Researcher: How does a binder grip a surface where greasy side chains sit among charges of both signs? That is the problem at this mostly helical site on a stress-response A/B barrel domain-containing protein from leotiomyceta.

The target is: MGGKILRVTMFKIPGKENQLKLAENYKKLSTEALKDGKPYILSLQAGPTIEDSRSNGFTFVAKTEFASLEDMKYYDDEDQVHLSLKKTALQMNIQEIVILYAEPLVTL

The starting nanobody is: EVQLVESGGGLVQAGGSLRLSCAASGFIFELFEMGWYRQAPGKQRVVVASINMFGQTDYPDSVKGRFTISRDNAKNTVYLQMNSLKPEDTAVYYCAKIFGGDEELNHWGQGTQVTVSS

Structure prediction before any mutation:
């Protein structure tokens, strides 16, 4: 079966207060997300972007890793902590989201 | 369990209009991207409309300006308004809970037949 899934989620969120609130929700996710009672997110890093014109207006980025596409599907469909994060995000005046995910071909 | 039930298909003359509905259950509807796909005989299933959790929509050029997707989060329902129908719009139309670009991960309804006669 294929290797890990790298997922990058980028948000256009005006307002630093909402960006920091989203970071708090990702911190909760990093400590509380479980599948069958066990941690399943292999790594999680998230925060406001550093300004750069090449970022095309995206202001927040989250990087997550999963052992499989099945674990990423659980994250999207069933993980109650992540679903709560999505519900909170609906209230943040998000102008755009991009989600990319891949099997990494290159890893150091 | 995710369930998607389409309705509103049927026979319509070219130039006519039809409105499809999809009743969704088994998931928190407002948090997911939804879409309409169609499959004509002998063809691959292709997207004709999508709508994300923020209400932003997307359409291929073949239906843009004629088809409109909408959602009612209070009723857990997604709609497809189809105007100016052409015989080439004849297909089975499927409601989808969209996971992402890989259609194998979507959840699908059973489909509803739309037939456009000349």
């Amino acid at each position: 079966m294929g290797g890990k899934i790298l997922r990058v989620t980028m948000f256009k969120i005006p307002g630093k207060e909402n960006q920091l609130k989203l970071a708090e929700n990702y911190k909760k996710l990093s400590t509380e997300a479980l599948k069958d009672g066990k941690p399943y997110i292999l790594s999680l890093q998230a925060g406001p972007t550093i300004e750069d014109s090449r970022s095309n207006g995206f202001t927040f980025v989250a990087k997550t890793e999963f052992a499989s596409l099945e674990d990423m599907k659980y994250y999207d469909d069933e993980d109650q902590v992540h679903l709560s994060l999505k519900k909170t995000a609906l209230q943040m005046n998000i102008q755009e989201i991009v989600i990319l995910y891949a099997e990494p071909l290159v890893t150091l | 369990e995710v369930q998607l039930v389409e309705s509103g298909g049927g026979l319509v003359q070219a130039g006519g209009s039809l409105r499809l509905s999809c009743a969704a259950s088994g998931f928190i509807f407002e948090l997911f991207e939804m879409g309409w796909y169609r499959q004509a005989p002998g063809k691959q299933r292709v997207v004709v409309a999508s709508i994300n959790m923020f209400g932003q929509t997307d359409y291929p050029d073949s239906v843009k300006g004629r088809f409109t997707i909408s959602r009612d989060n209070a009723k857990n329902t997604v709609y497809l308004q189809m105007n100016s129908l052409k015989p080439e719009d004849t297909a089975v139309y499927y409601c989808a809970k969209i996971f992402g670009g890989d259609e194998e991960l979507n959840h699908w309804g059973q489909g509803t037949q739309v037939t456009v006669s000349s």

Modeller: Burying carbon is favorable, but a buried polar group needs a partner to replace the water it loses. Every structure and outcome here reflects a prediction model's judgment of the interface, with nothing measured in a lab. Numbering runs sequentially along each chain, without an antibody scheme.

Researcher: The binder's Lys97, in CDR3, forms a salt bridge with target Asp77. What does K97N do?

Modeller: The modelled interface deteriorates sharply, and no reliable pose emerges. Asparagine is shorter and neutral, so losing the charge pair is a likely cause.

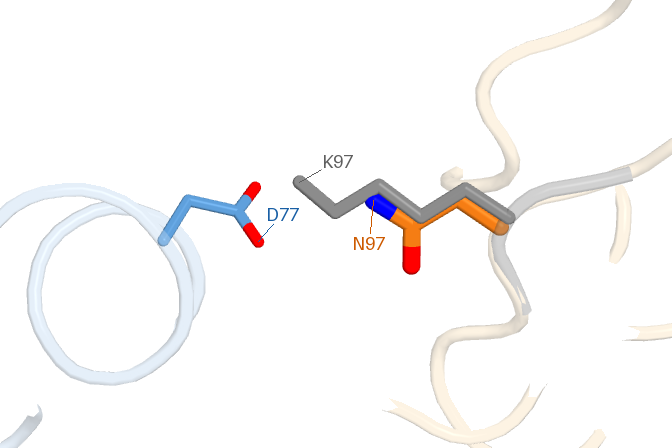
K97N near target Asp77, with the old side chain gray, the new one orange and target residues blue. Dashes in these pictures mark polar contacts in a single prediction; the text counts only contacts that most of the models share.

Researcher: What about L31M, K97R and G100R together? Besides that bridge, this involves CDR1's Leu31, lying against target Leu83, Lys86, Lys87 and Leu90, and CDR3's Gly100, grazing target Tyr101.

Modeller: The design scores far below the start and cannot be placed with confidence. All three side chains lengthen, which may crowd the site, but none can be blamed individually.

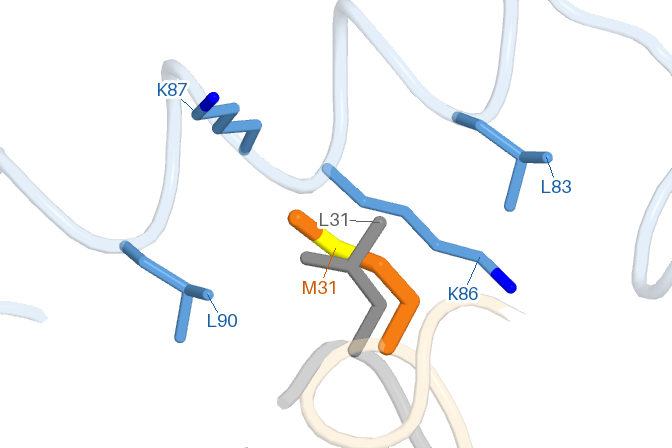
L31M with target Leu83, Lys86, Lys87 and Leu90.

Researcher: CDR1's Phe32 rests on target Asp76, Asp77 and Leu83. How does F32H fare?

Modeller: It outperforms the start in silico and becomes the baseline, the design that further substitutions build on. His32 hydrogen-bonds to the backbone of target Asp76, and binder Leu31 gains a backbone hydrogen bond to target Lys86. A polar ring probably suits these acidic surroundings better.

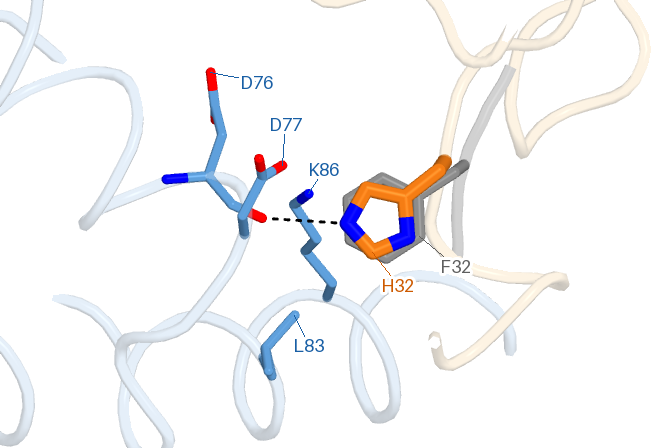
F32H with target Asp76, Asp77, Leu83 and Lys86.

Researcher: In CDR2, Gln56 contacts target Glu96 and hydrogen-bonds to the backbone of target Ile97. And Q56K?

Modeller: It is predicted to be very harmful, leaving no dependable pose. Lysine beside a glutamate looks attractive, but perhaps cannot replace the amide's bond to the backbone.

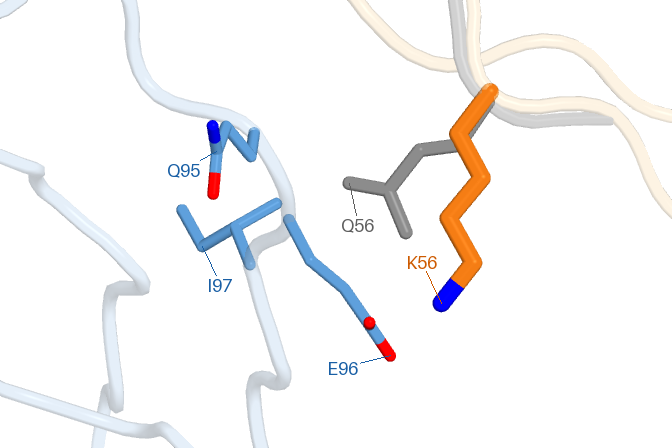
Q56K, laid onto the earlier design's pose, with target Gln95, Glu96 and Ile97.

Researcher: Suppose Q56Y comes with I28L and F99L. CDR1's Ile28 brushes target Leu83, while CDR3's Phe99 sits against target Met72 and Lys73.

Modeller: That underperforms badly in silico, and the binder's placement is uncertain. Losing the glutamine's hydrogen bond could contribute, though the three effects cannot be separated.

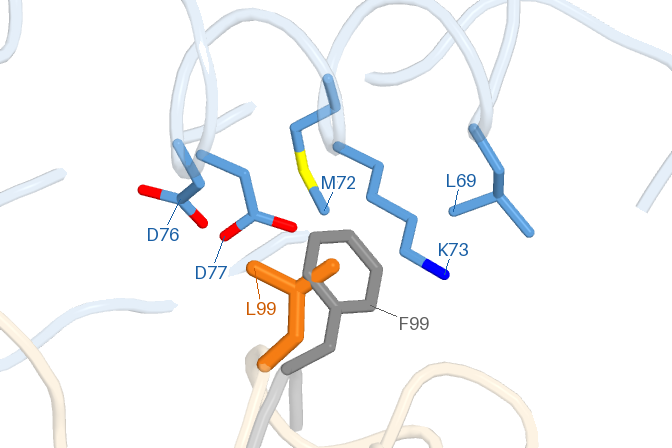
F99L with target Leu69, Met72, Lys73, Asp76 and Asp77.

Researcher: CDR3's His107 only skims target Lys73 in the baseline. What happens with H107W?

Modeller: It scores below the baseline. Tryptophan makes only glancing contact with target Lys73 and Asp77. Binder His32 now leans on that aspartate, and binder Lys97 is no longer near the like charge of Lys73. These shifts don't explain the decline.

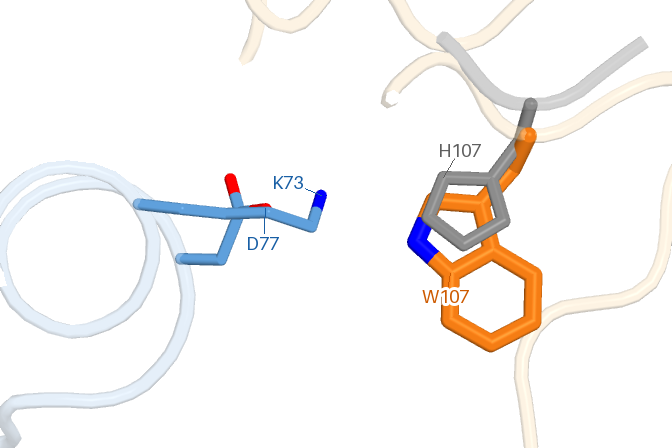
H107W with target Lys73 and Asp77.

Researcher: Consider Q56N, E103P and N106H. Binder Gln56 has its bond to the target backbone, whereas CDR3's Glu103 and Asn106 lack lasting contacts.

Modeller: The combination is expected to hurt greatly, and it yields no trustworthy pose. A shorter amide might fall short, or proline might distort the loop; this design cannot tell us which.

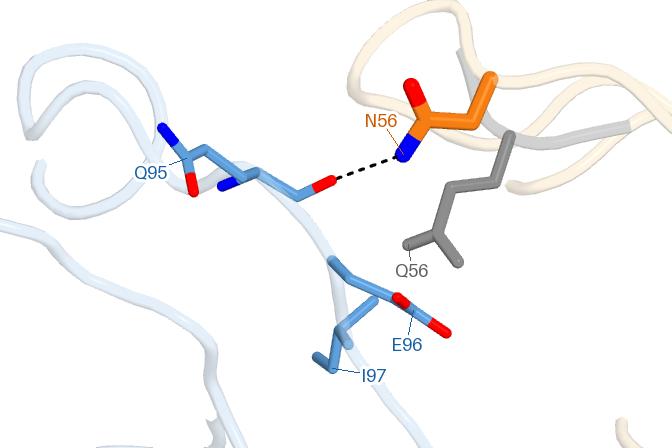
Q56N with target Gln95, Glu96 and Ile97.

Researcher: F99Y adds a hydroxyl to the binder ring lying on target Met72 and Lys73. What follows?

Modeller: The modelled interface deteriorates. Yet tyrosine keeps both contacts, hydrogen-bonds to both residues' backbone and also meets target Asp76 and Asp77. Possibly the new bonds fail to repay the cost of stripping water from the hydroxyl.

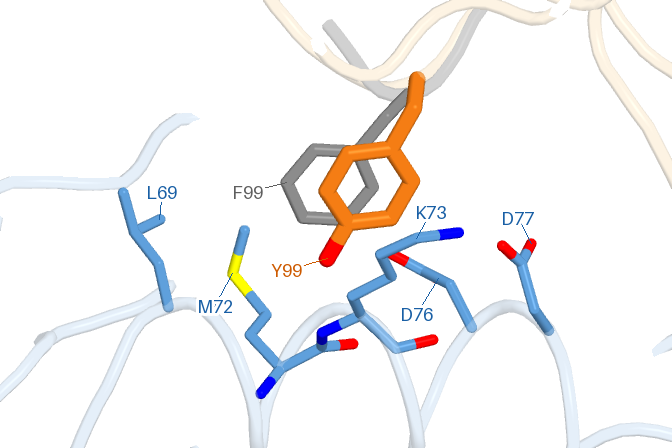
F99Y with target Leu69, Met72, Lys73, Asp76 and Asp77.

Researcher: CDR3's Asp102 lightly touches target Leu69 and Tyr101. What of D102I?

Modeller: It is predicted to be helpful, and joins F32H in the baseline. Isoleucine settles against target Leu69, plausibly because a hydrocarbon is a better neighbor for leucine than a carboxylate is.

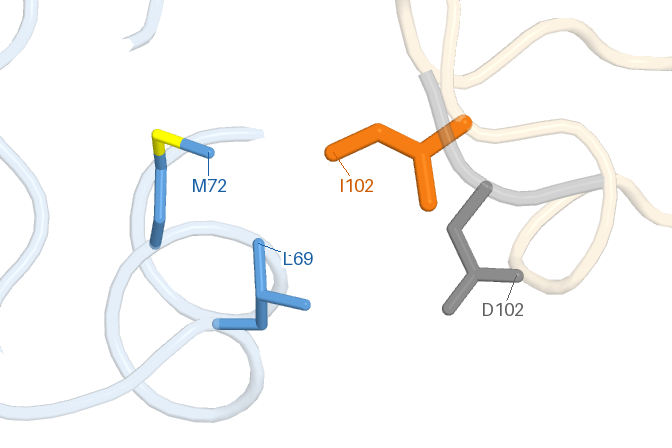
D102I with target Leu69 and Met72.

Researcher: And Q56N alone, shortening the binder side chain that reaches target Glu96 and Ile97?

Modeller: It scores far below the new baseline. Asparagine merely grazes target Gln95, and the bond to Ile97 is gone. Binder Leu31 also loses its bond to target Lys86, and binder Phe54 its contact with target Ala89. Since the amide is retained, reach seems to matter.

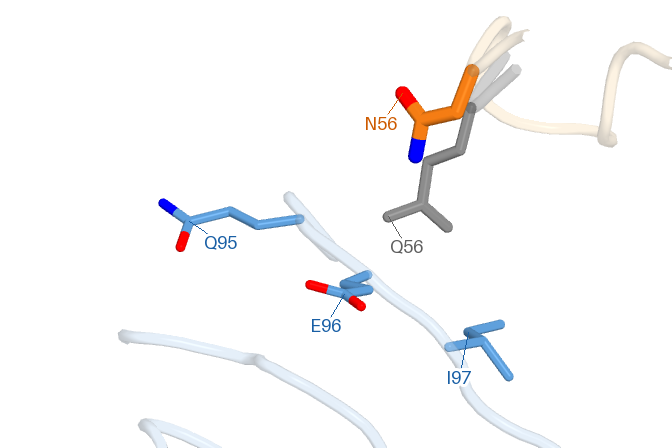
Q56N beside target Gln95, Glu96 and Ile97.

Researcher: Then Q56R, putting a longer side chain by the same target Glu96 and Ile97?

Modeller: The modelled interface deteriorates severely. Arginine finds no stable partner, binder Glu30 leaves target Leu90, and target Lys86 loses its bond with binder Leu31 and its contact with binder Met53. The position apparently needs glutamine's combination of length and neutral amide.

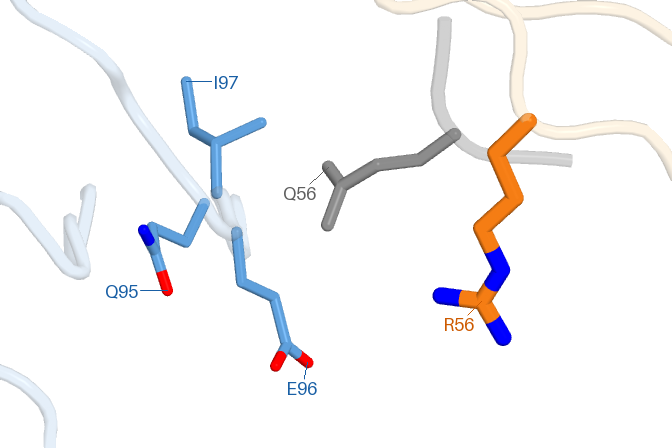
Q56R with target Gln95, Glu96 and Ile97.

Researcher: Binder Gly100 just reaches target Tyr101. How does G100S compare?

Modeller: It is predicted to be harmless, scoring about level, and is not carried forward. Serine touches Tyr101 just as faintly, although binder Leu105 loses its backbone hydrogen bond to target Lys73. There seems to be room for a small side chain, but little to gain.

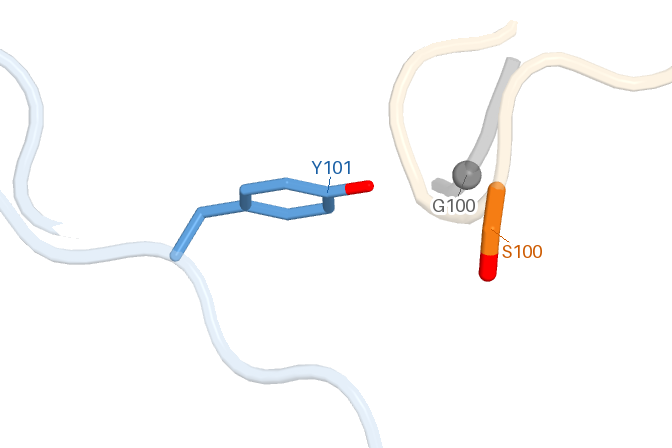
G100S with target Tyr101.

Researcher: Take D58N, I102D and L105Y together. CDR2's Asp58 has no persistent contact. In CDR3, Ile102 lies on target Leu69, and Leu105 rests against target Lys73, bonding to it through the backbone.

Modeller: The modelled interface improves greatly, and this becomes the baseline. Tyr105 keeps both interactions with target Lys73 and spreads onto target Leu69 and Glu70. The restored Asp102 still contacts Leu69, while Asn58 stays unengaged. Binder Phe99 gains target Leu69 and gives up target Asp76. The tyrosine's broader coverage is a tempting explanation, but no design isolates it.

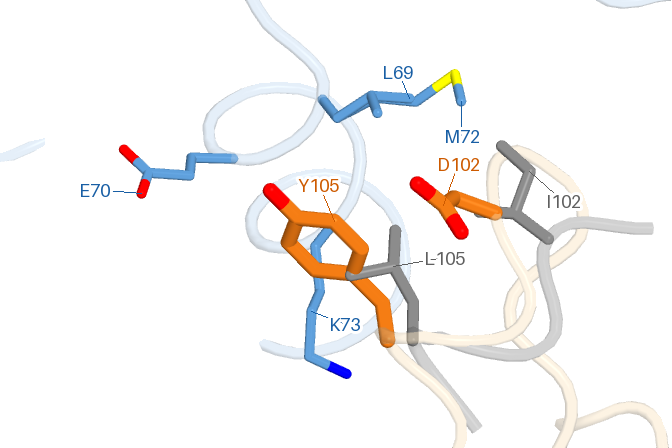
L105Y and I102D with target Leu69, Glu70, Met72 and Lys73.

Researcher: Binder Phe99 now covers target Leu69, Met72 and Lys73. What does F99I change?

Modeller: It underperforms the baseline in silico. Isoleucine contacts target Lys73 and Asp77, leaving Leu69 and Met72. Hydrogen bonds appear elsewhere, but binder Asp102 comes off Leu69 and binder Tyr105 loses its bond to Lys73. Taken with F99Y, this suggests a preference for a flat, wholly nonpolar ring.

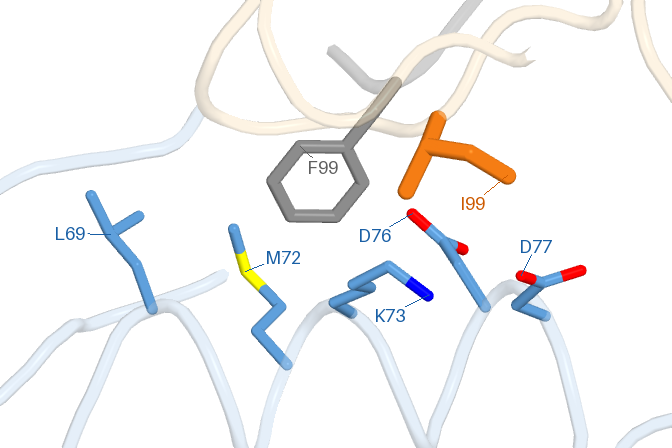
F99I with target Leu69, Met72, Lys73, Asp76 and Asp77.

Researcher: CDR2's Phe54 nestles among target Ala89, Leu90, Ile94 and Ile97. What is the prediction for F54Y?

Modeller: It is expected to hurt considerably. The ring loses Ala89 while keeping the others, and the backbone hydrogen bonds of binder Leu31 and Tyr105 disappear. A hydroxyl may fit poorly in this greasy patch and nudge the whole binder.

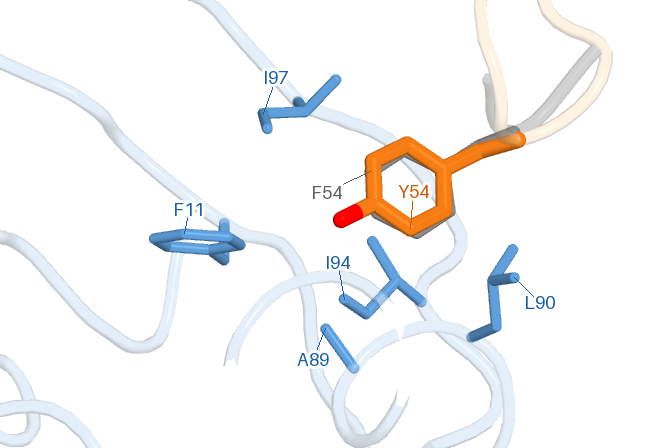
F54Y with target Phe11, Ala89, Leu90, Ile94 and Ile97.

Researcher: Its CDR2 neighbor Met53 lies across target Lys86 and Leu90. And M53Y?

Modeller: That design scores far below the baseline. Tyrosine retains only Leu90, and the same backbone bonds vanish, although binder His32 gains a hydrogen bond to target Asp77. Flexible methionine probably follows the helix surface better than a rigid ring.

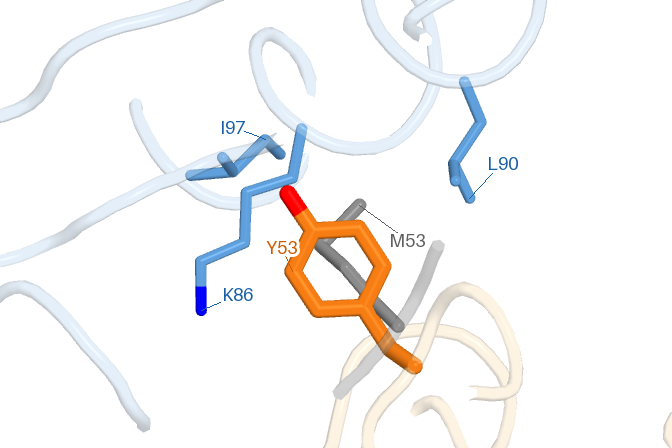
M53Y with target Lys86, Leu90 and Ile97.

Researcher: Binder Lys97 pairs with target Asp77 but also sits near the positive target Lys73. How does K97Y come out?

Modeller: It is predicted to be strongly harmful. Tyrosine holds no consistent contact, binder Phe99 slips off target Leu69 and Met72, and binder Leu31 loses its backbone bond. Together with K97N, this implies that the salt bridge outweighs the nearby repulsion.

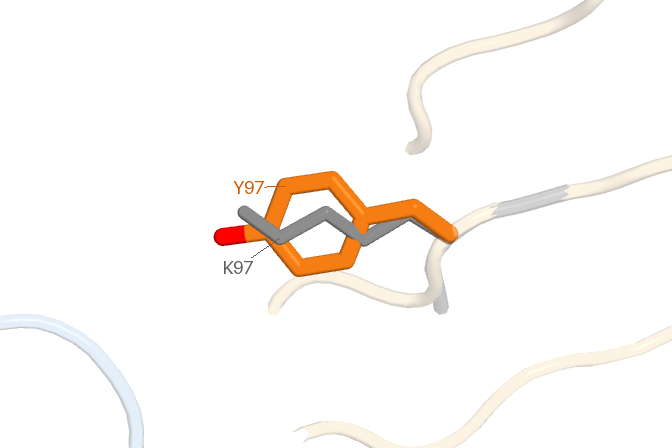
K97Y, with the old binder laid onto the new pose and no target residue close enough to draw.

Researcher: Which design is best overall, and what does this target want?

Modeller: The best carries F32H, D58N and L105Y, with position 102 back to aspartate. It scores far above the start, and its predicted interface is confident.

Its sequence is: EVQLVESGGGLVQAGGSLRLSCAASGFIFELHEMGWYRQAPGKQRVVVASINMFGQTNYPDSVKGRFTISRDNAKNTVYLQMNSLKPEDTAVYYCAKIFGGDEEYNHWGQGTQVTVSS

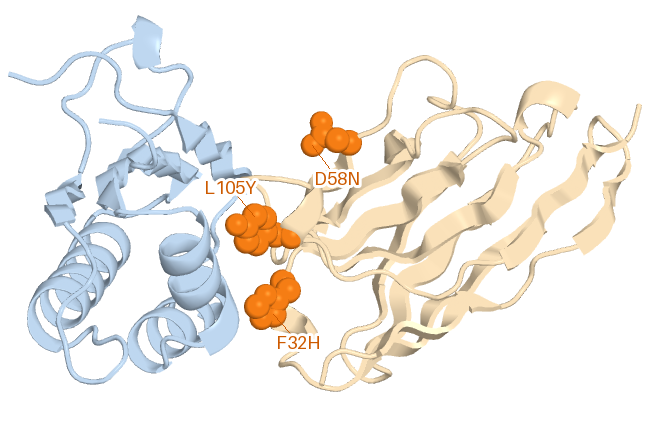
The whole final complex, with the target pale blue, the binder pale orange and side chains that differ from the start as orange spheres.

Modeller: The predictions favor covering two greasy patches. Around target Leu90, the binder places aliphatic Leu31, flexible Met53 and nonpolar, aromatic Phe54. Around target Leu69 and Lys73, it places the rings of Phe99 and Tyr105, though the tyrosine's support comes only from a combined substitution.

They also favor precise polar partners: binder Lys97 for target Asp77, and binder Gln56 for the backbone of target Ile97. Histidine is preferred to phenylalanine at binder position 32, even though it is not among the final design's main contacts.

On the binder, avoid replacing Gln56, removing the charge at 97, adding hydroxyls to Phe54 or Phe99, trading the latter's ring for a branched chain, or putting bulkier aromatics at 53 or 107. Extra contacts alone are not expected to strengthen binding, especially when established ones are lost in exchange.